# Changing a minibinder for a PucR family regulator

The target is a PucR family transcriptional regulator from Nocardiopsis: TGAVGGPGPPGDPPGAGRRAAALLARGRAAGAPLLWEEDTDPFAGLLDPPAADALARRVLGPLAGQDDTARMLRRTLRAWLTRHGGWDRAAADLGVHRNSVRYRIGRIENELDVDLGDPEQRMRLWFALTRLPGG

The starting design is a 64-residue minibinder: SPEEERREAAEELRRLLRAGVRPDDPRAVDAVRRLFRSPGAFSREEKALFVALFPSLGRFPEFQ

The predicted pose of the binder on its target:
Amino acid sequence: TGAVGGPGPPGDPPGAGRRAAALLARGRAAGAPLLWEEDTDPFAGLLDPPAADALARRVLGPLAGQDDTARMLRRTLRAWLTRHGGWDRAAADLGVHRNSVRYRIGRIENELDVDLGDPEQRMRLWFALTRLPGG
Amino acid sequence: SPEEERREAAEELRRLLRAGVRPDDPRAVDAVRRLFRSPGAFSREEKALFVALFPSLGRFPEFQ
Repeated sequence: TGAVGGPGPPGDPPGAGRRAAALLARGRAAGAPLLWEEDTDPFAGLLDPPAADALARRVLGPLAGQDDTARMLRRTLRAWLTRHGGWDRAAADLGVHRNSVRYRIGRIENELDVDLGDPEQRMRLWFALTRLPGG
Repeated sequence: SPEEERREAAEELRRLLRAGVRPDDPRAVDAVRRLFRSPGAFSREEKALFVALFPSLGRFPEFQ
């Protein structure tokens, strides 16, 4: 429900319903049909763990690394997406100032060459993040 | 059979992704298209996730 908060601009491109479904699948107790969580296979067994992990690493590119920077950026992106782009809430979850979150999100956009205002980019990255350690 | 084709497409997609094949590779895209030949097999939300992960799918009628 609240998970569908305005991740996209007015006249949102294809994907508004997809964002809602993906976010509600995470929020198991929200009462909506759950499509994805780590313990729920969103592809109904279509991707085994090695295949899903390979796709996730491809999607995350440099963020898939095990270096401190990659882990920090993944942790930040996960928190920010969980809060539907809410800067203050993500910063609180991470224990940092909101300006740190803004800087890191901007860095992620530059390193991946993506616009995180695009709901399809957020959905794609969220899928990939659920396959990797939290960082 | 349709079930066998779907199983084979899923297995091929898994093999390709494990081998590091890009989501925009025609082989991966074709495998996903074969999975969707059974209308109603996937929800609107599942179809949207596939398009997000394999963006080339958006140009094909069954994903529009």

The site combines a hydrophobic loop patch (target F43, L46 and L47) with helical surfaces bearing A51, L55, M123 and F127. Acidic D48 lies beside the patch. The binder meets this site mainly through its first and third helices.

Every structure and effect described here is a model's prediction, unverified by experiment. Each variant is built on the current lead and compared with it, and its changes are kept only if it does better.

## R18K and E46D

Could R18K with E46D boost affinity for the target? No, the pair likely reduces it. In the binder's first helix, R18 forms a salt bridge with target D48 and lies against P50 and A51, while binder E46, in the third helix, only grazes target P42. Both changes keep the charge but shorten the side chain, and the model cannot place the variant reliably. Lost reach toward D48 is one possible cause.

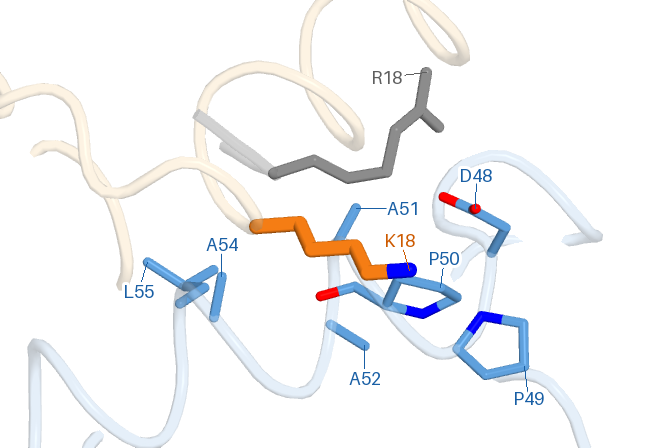
R18K overlaid on the earlier pose near target D48, P50 and A51, with the old side chain gray, the new one orange and target residues blue. In every panel, a dashed line is a polar contact in that particular model; the discussion ignores those that don't recur across predictions.

## A52D

What is the predicted binding consequence of A52D? Decline. Binder A52, in the third helix, rests against target M123, and with aspartate no dependable binding arrangement emerges. A charge is probably costly to bury against methionine.

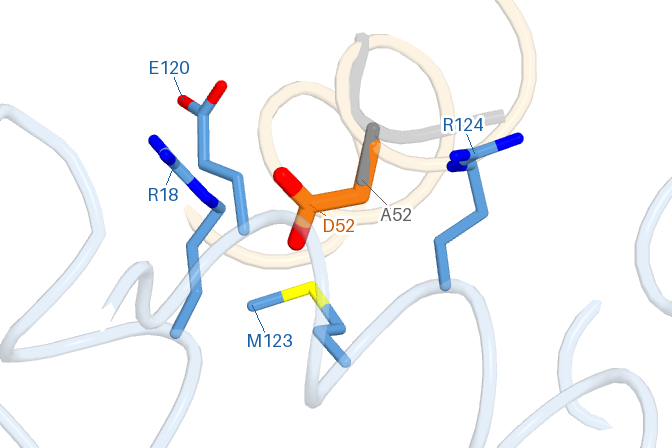
A52D overlaid on the earlier pose near target E120, M123 and R124.

## E45Q

How does E45Q affect the binder's recognition of the target? Predicted recognition improves, and this variant becomes the current lead. Binder E45, in the third helix, only brushes target R18, and neutral Q45 has no lasting contact. The binder shifts, however, bringing its A48 against target M123 and its L49 against P42. The benefit may come from this reseating of the helix.

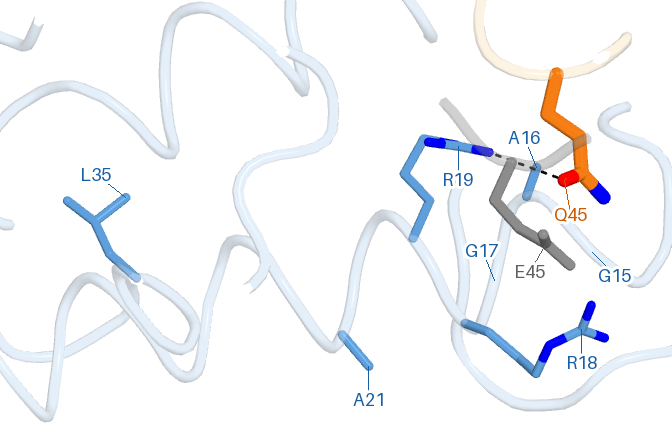
E45Q with target A16, R18 and R19.

## L17I and R18M

Would L17I with R18M disrupt binding? Yes, severe disruption is predicted. Binder L17, in the first helix, fits against target L47, A51 and L55, and its neighbor R18 pairs with target D48. Isoleucine branches closer to the backbone, and methionine cannot make a salt bridge. The variant's placement is uncertain, and either change could be responsible.

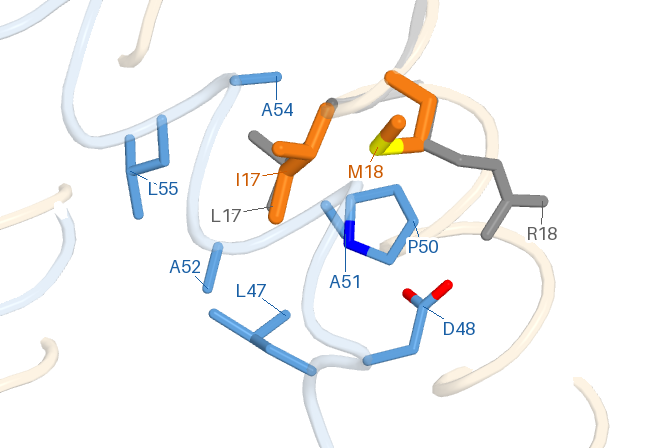
L17I and R18M overlaid on the earlier pose near target L47, D48, A51 and L55.

## L17I and R18Q

Could L17I with R18Q strengthen binding? No, it likely weakens it greatly. Unlike methionine, glutamine at binder position 18 could donate a hydrogen bond to target D48, yet the model again finds no convincing complex. Both pairs remove the positive charge and both include L17I, so those two explanations remain entangled.

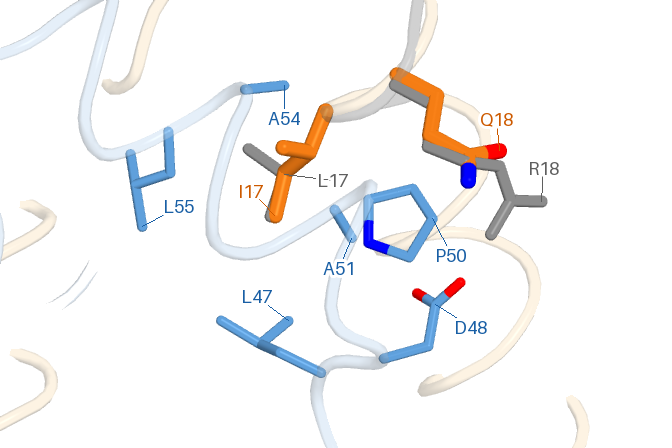
L17I and R18Q overlaid on the earlier pose near target L47, D48, P50 and A51.

## L17F

What does L17F do to predicted binding, in brief? A steep decline. Phenylalanine keeps binder position 17 hydrophobic, but the variant has no well-defined position on the target. The space between target L47, A51 and L55 seems to suit leucine's shape better than a rigid ring.

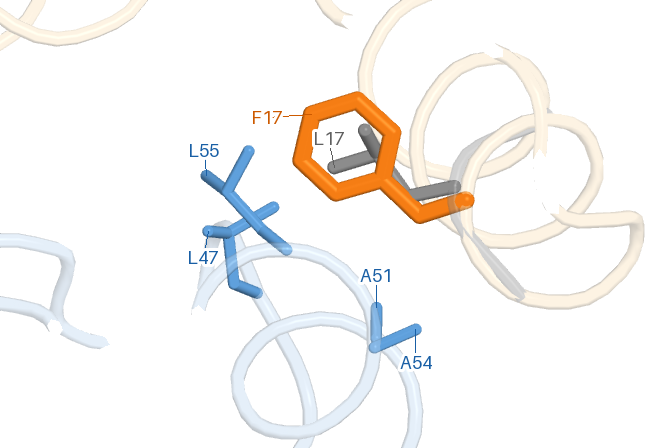
L17F overlaid on the earlier pose near target L47, A51 and L55.

## L49F and V51W

How well does the binder recognize the target with L49F and V51W? Modelled recognition suffers badly. In the third helix, binder L49 nestles among target P42, F43, M123 and F127, while V51 just reaches target E120. With both enlarged, the binder cannot be docked with confidence. Crowding around position 49 is plausible, though the tryptophan may contribute.

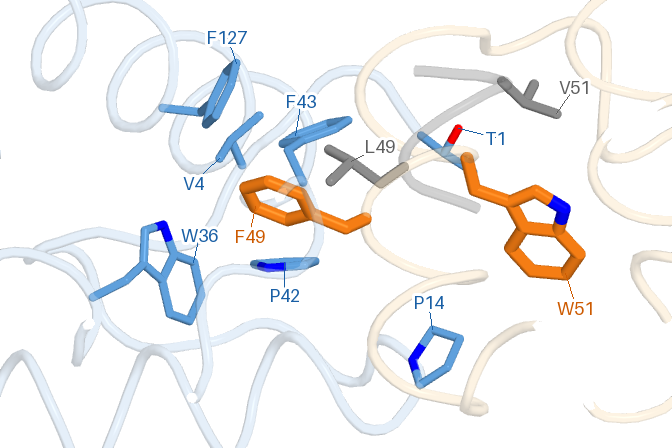
L49F and V51W with target W36, P42, F43 and F127.

## R22P

Would R22P disrupt binding? No, it is predicted to enhance it, and the change joins the current lead. Binder R22, in the loop after the first helix, lies against target R58, putting like charges close together. Proline keeps the contact without the repulsion. That relief, together with proline's restraint on the loop backbone, may explain the gain.

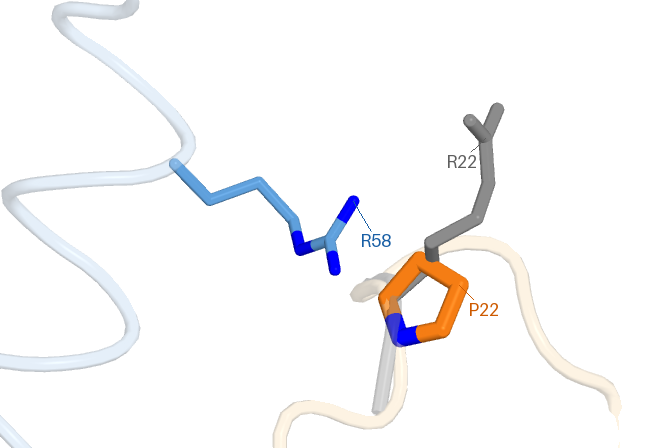
R22P beside target R58, with the old binder overlaid on the new pose.

## L53F

Could L53F boost affinity? No, it likely lowers it. Binder L53, in the third helix, touches target F43, L55, R124 and F127. Phenylalanine keeps these and also reaches V59, but binder L17 loses target L55 and binder A52 loses M123. The ring appears to gain its extra contact by propping its neighbors away.

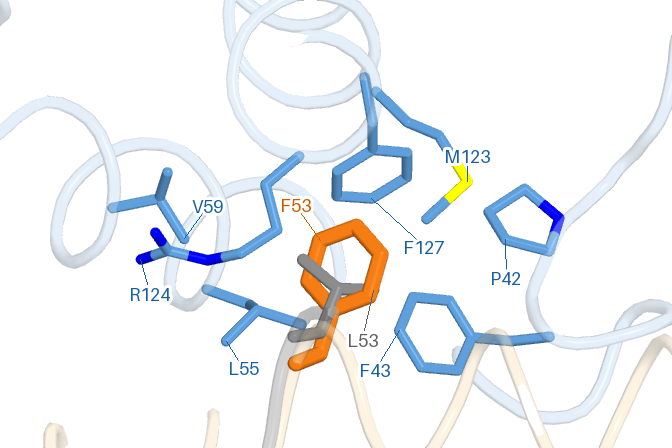
L53F with target F43, L55, V59 and F127.

## A48T and L53M

What is the expected binding consequence of A48T with L53M? Improvement. Both third-helix changes are carried forward. Binder T48 keeps alanine's contact with target M123, M53 keeps leucine's with F43, L55, R124 and F127, and binder Q45 now meets target W36. Flexible methionine may fit the pocket more comfortably, but its effect cannot be separated from the threonine's.

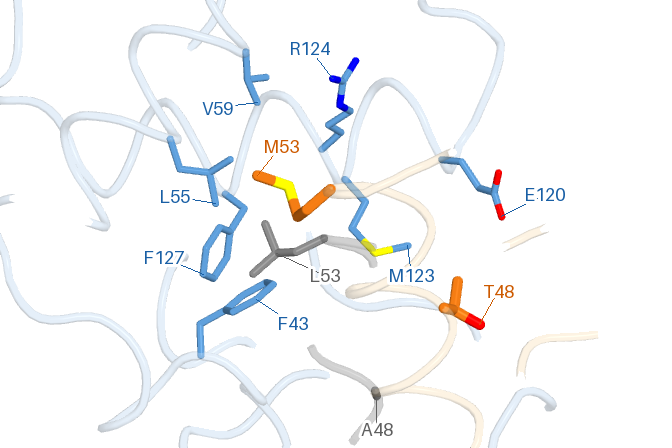
A48T and L53M with target F43, L55, M123 and F127.

## L49Q

What is the effect of L49Q on recognition? It is predicted to suffer greatly. Binder L49 now lies among target W36, P42, F43, M123 and F127, and with glutamine the model settles on no trustworthy arrangement. Although similar in size, glutamine would probably bury an amide in this hydrophobic pocket with few hydrogen-bond partners.

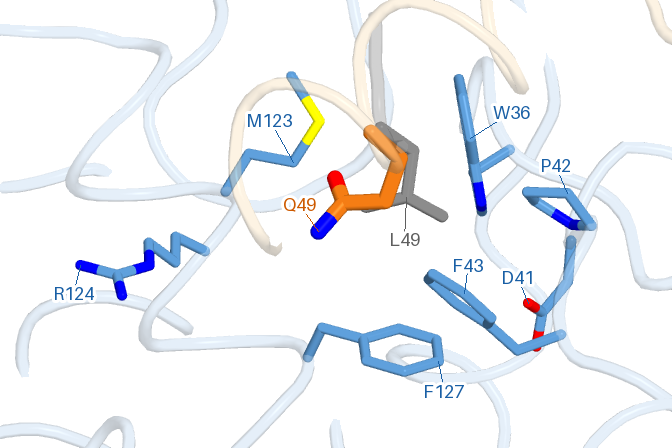
L49Q overlaid on the earlier pose near target W36, F43, M123 and F127.

## R14Q and E46A

Would R14Q with E46A disrupt binding? No, predicted binding improves, and the current lead takes both changes. In the first helix, binder R14 hydrogen-bonds to the backbone of target L46. Q14 bonds to the backbone of D48 instead, while staying against L47 and A51.

Binder E46 had come to lie against target T40 and P42, whereas alanine only skims P42. Binder T48 also gains a hydrogen bond to target R19 and contact with R19 and A20. The shorter side chains may let the binder settle differently, though neither can take the credit alone.

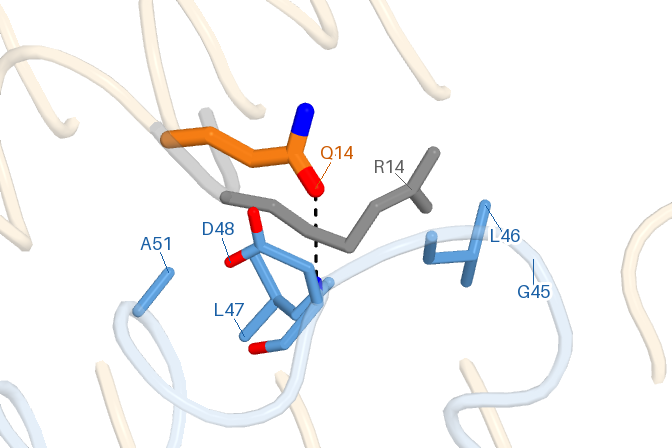
R14Q with target L46, L47, D48 and A51.

## L17E and A46D

Could L17E with A46D raise affinity? No, a large drop is likely. Binder position 17 faces hydrophobic target L47, A51 and L55, while position 46 is on the fringe near target P42. No reliable complex is found. Burying glutamate at 17 is the more obvious suspect, although aspartate, which is unfavorable in helices, may add to the cost.

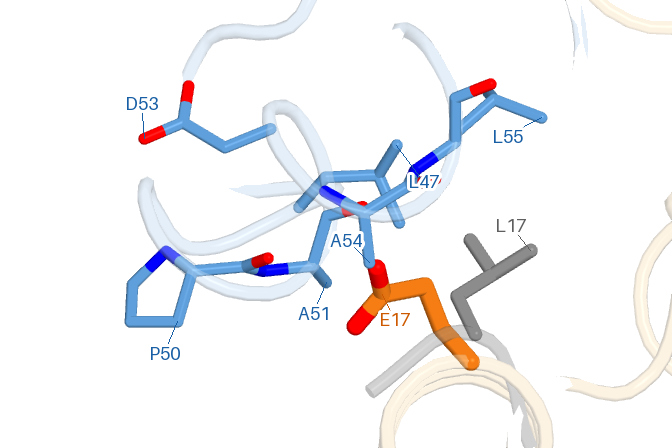
L17E overlaid on the earlier pose near target L47, A51 and L55.

## M53A

How would you sum up the predicted binding consequence of M53A? A sharp decline. Binder M53 reaches target L55, R124 and F127, whereas alanine touches only L55 and R58. The binder shifts: its L17 and V21 meet target R58, but its L13 loses L47, P22 loses R58 and P23 loses L55. A long hydrophobic side chain at 53 seems to hold the wider interface in register.

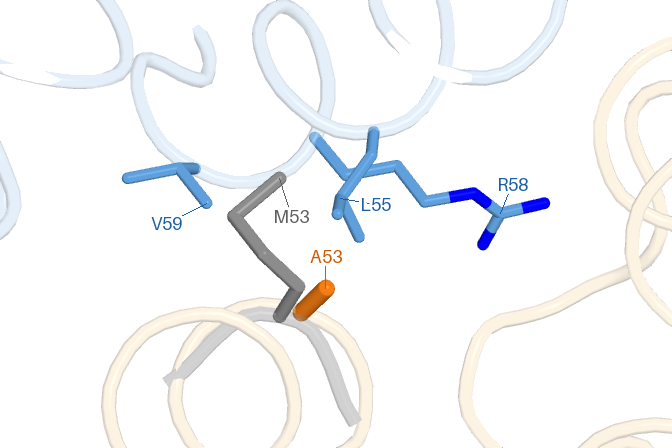
M53A with target L55, R58 and V59, with the old binder overlaid on the new pose.

## F54Q

How does recognition respond to F54Q? In the model, it deteriorates severely. Binder F54, just beyond the third helix, covers target L55, and the glutamine variant cannot be positioned with any certainty. A polar amide is probably a poor substitute for a ring against leucine.

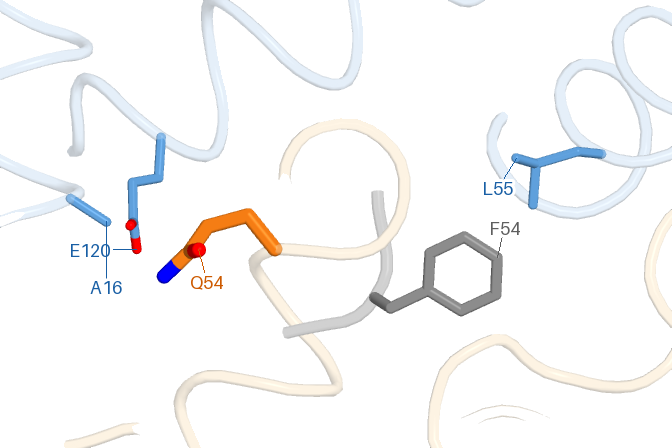
F54Q overlaid on the earlier pose near target L55.

## L13I and F50Y

Would L13I with F50Y disrupt binding? Yes, it is expected to weaken greatly. Binder L13, in the first helix, meets target L47, and F50, in the third, meets F43 and L46. These conservative-looking changes leave the binding arrangement unresolved. The altered branching or the added hydroxyl could each be a poor fit for this hydrophobic patch.

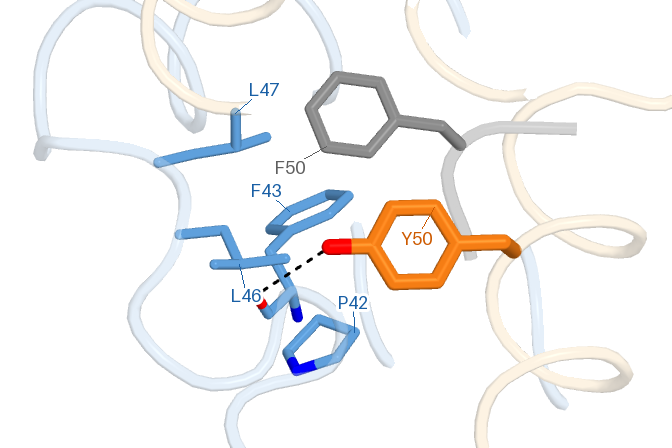
F50Y with target P42, F43, L46 and L47.

## P22I

Could P22I tighten binding? No, it likely loosens it considerably. In the binder's loop, proline rests against target R58, which isoleucine scarcely reaches. Binder M53 gains target A128, but binder L35 loses L46, and Q45 and T48 lose hydrogen bonds to the target's E37 backbone and R19, respectively. Since isoleucine is also uncharged, proline's advantage probably involves loop shape as well as charge.

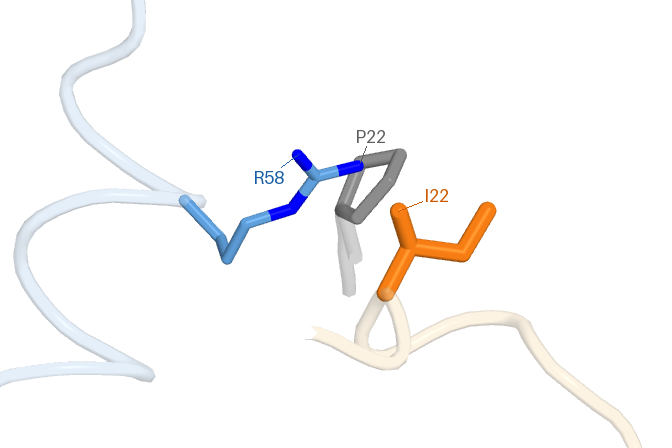
P22I beside target R58.

## G20A and F50W

Briefly, what binding consequence is predicted for G20A with F50W? A major decline. Binder G20, in the loop, makes a backbone hydrogen bond to target R58 that alanine loses. Binder W50 keeps phenylalanine's contacts with target F43 and L46 and adds P42, including a hydrogen bond to its backbone.

Meanwhile, binder L35 loses target L46, and Q45 gives up W36 and its E37 hydrogen bond while gaining L34. The loop may need glycine's backbone freedom, or the larger ring may displace its neighbors.

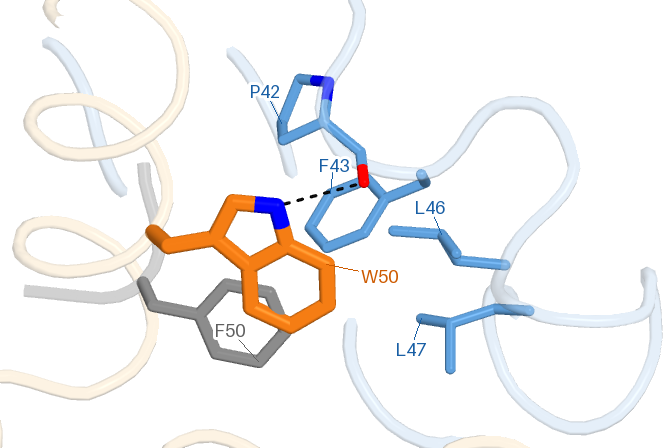
F50W with target P42, F43 and L46.

## A46M and M53R

What do A46M and M53R do to recognition? Predicted recognition suffers heavily, and no credible placement emerges. Binder A46 has only a glancing contact with target P42, while M53 lies among target L55, R124 and F127. Arginine would bring a charge into that largely hydrophobic pocket, next to positive R124. This is a plausible cause, although A46M is not tested alone.

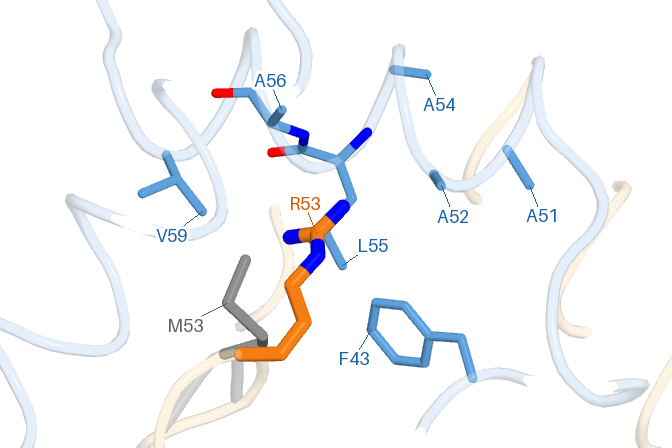
M53R overlaid on the earlier pose near target F43, L55 and V59.

## The final design

The best design overall carries R14Q, R22P, E45Q, E46A, A48T and L53M: SPEEERREAAEELQRLLRAGVPPDDPRAVDAVRRLFRSPGAFSRQAKTLFVAMFPSLGRFPEFQ

It is predicted to bind far better than the starting design, with a confidently modelled interface.

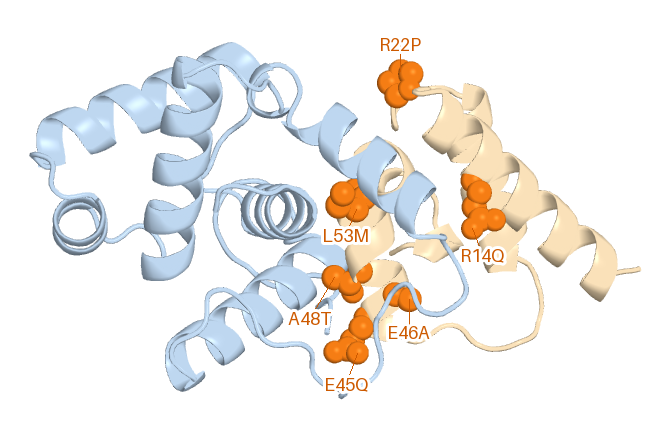
The final complex, with the target pale blue, the binder pale orange and the side chains that differ from the start as orange spheres.

## What does this target want from a binder?

The predictions favor a closely fitted hydrophobic center. Binder L17 spans target L47, A51 and L55, and binder L49 fills the pocket of W36, P42, F43, M123 and F127. Position 53 suits a long, flexible, nonpolar side chain such as methionine against target L55, R124 and F127. Binder F54 covers target L55, small A52 fits against M123, and binder L13, L35, F42 and F50 cover the target's hydrophobic loop patch.

Around this center, the favored design has polar partners: binder R18 for target D48, Q14 for the D48 backbone, Q45 for the E37 and E38 backbone, and T48 for R19. Binder G20 and P22 bring the loop against target R58, and position 46 is a small alanine. The preferences at 13, 14, 18, 20, 46, 48 and 50 are less certain, since these positions change only in pairs.

The predictions disfavor charged or polar groups at hydrophobic contacts (binder 49, 52, 54, and probably 17 and 53), aromatic rings at 17 or 53, alanine at 53, and arginine or isoleucine at 22. An added contact is a poor trade here when it displaces the contacts around it.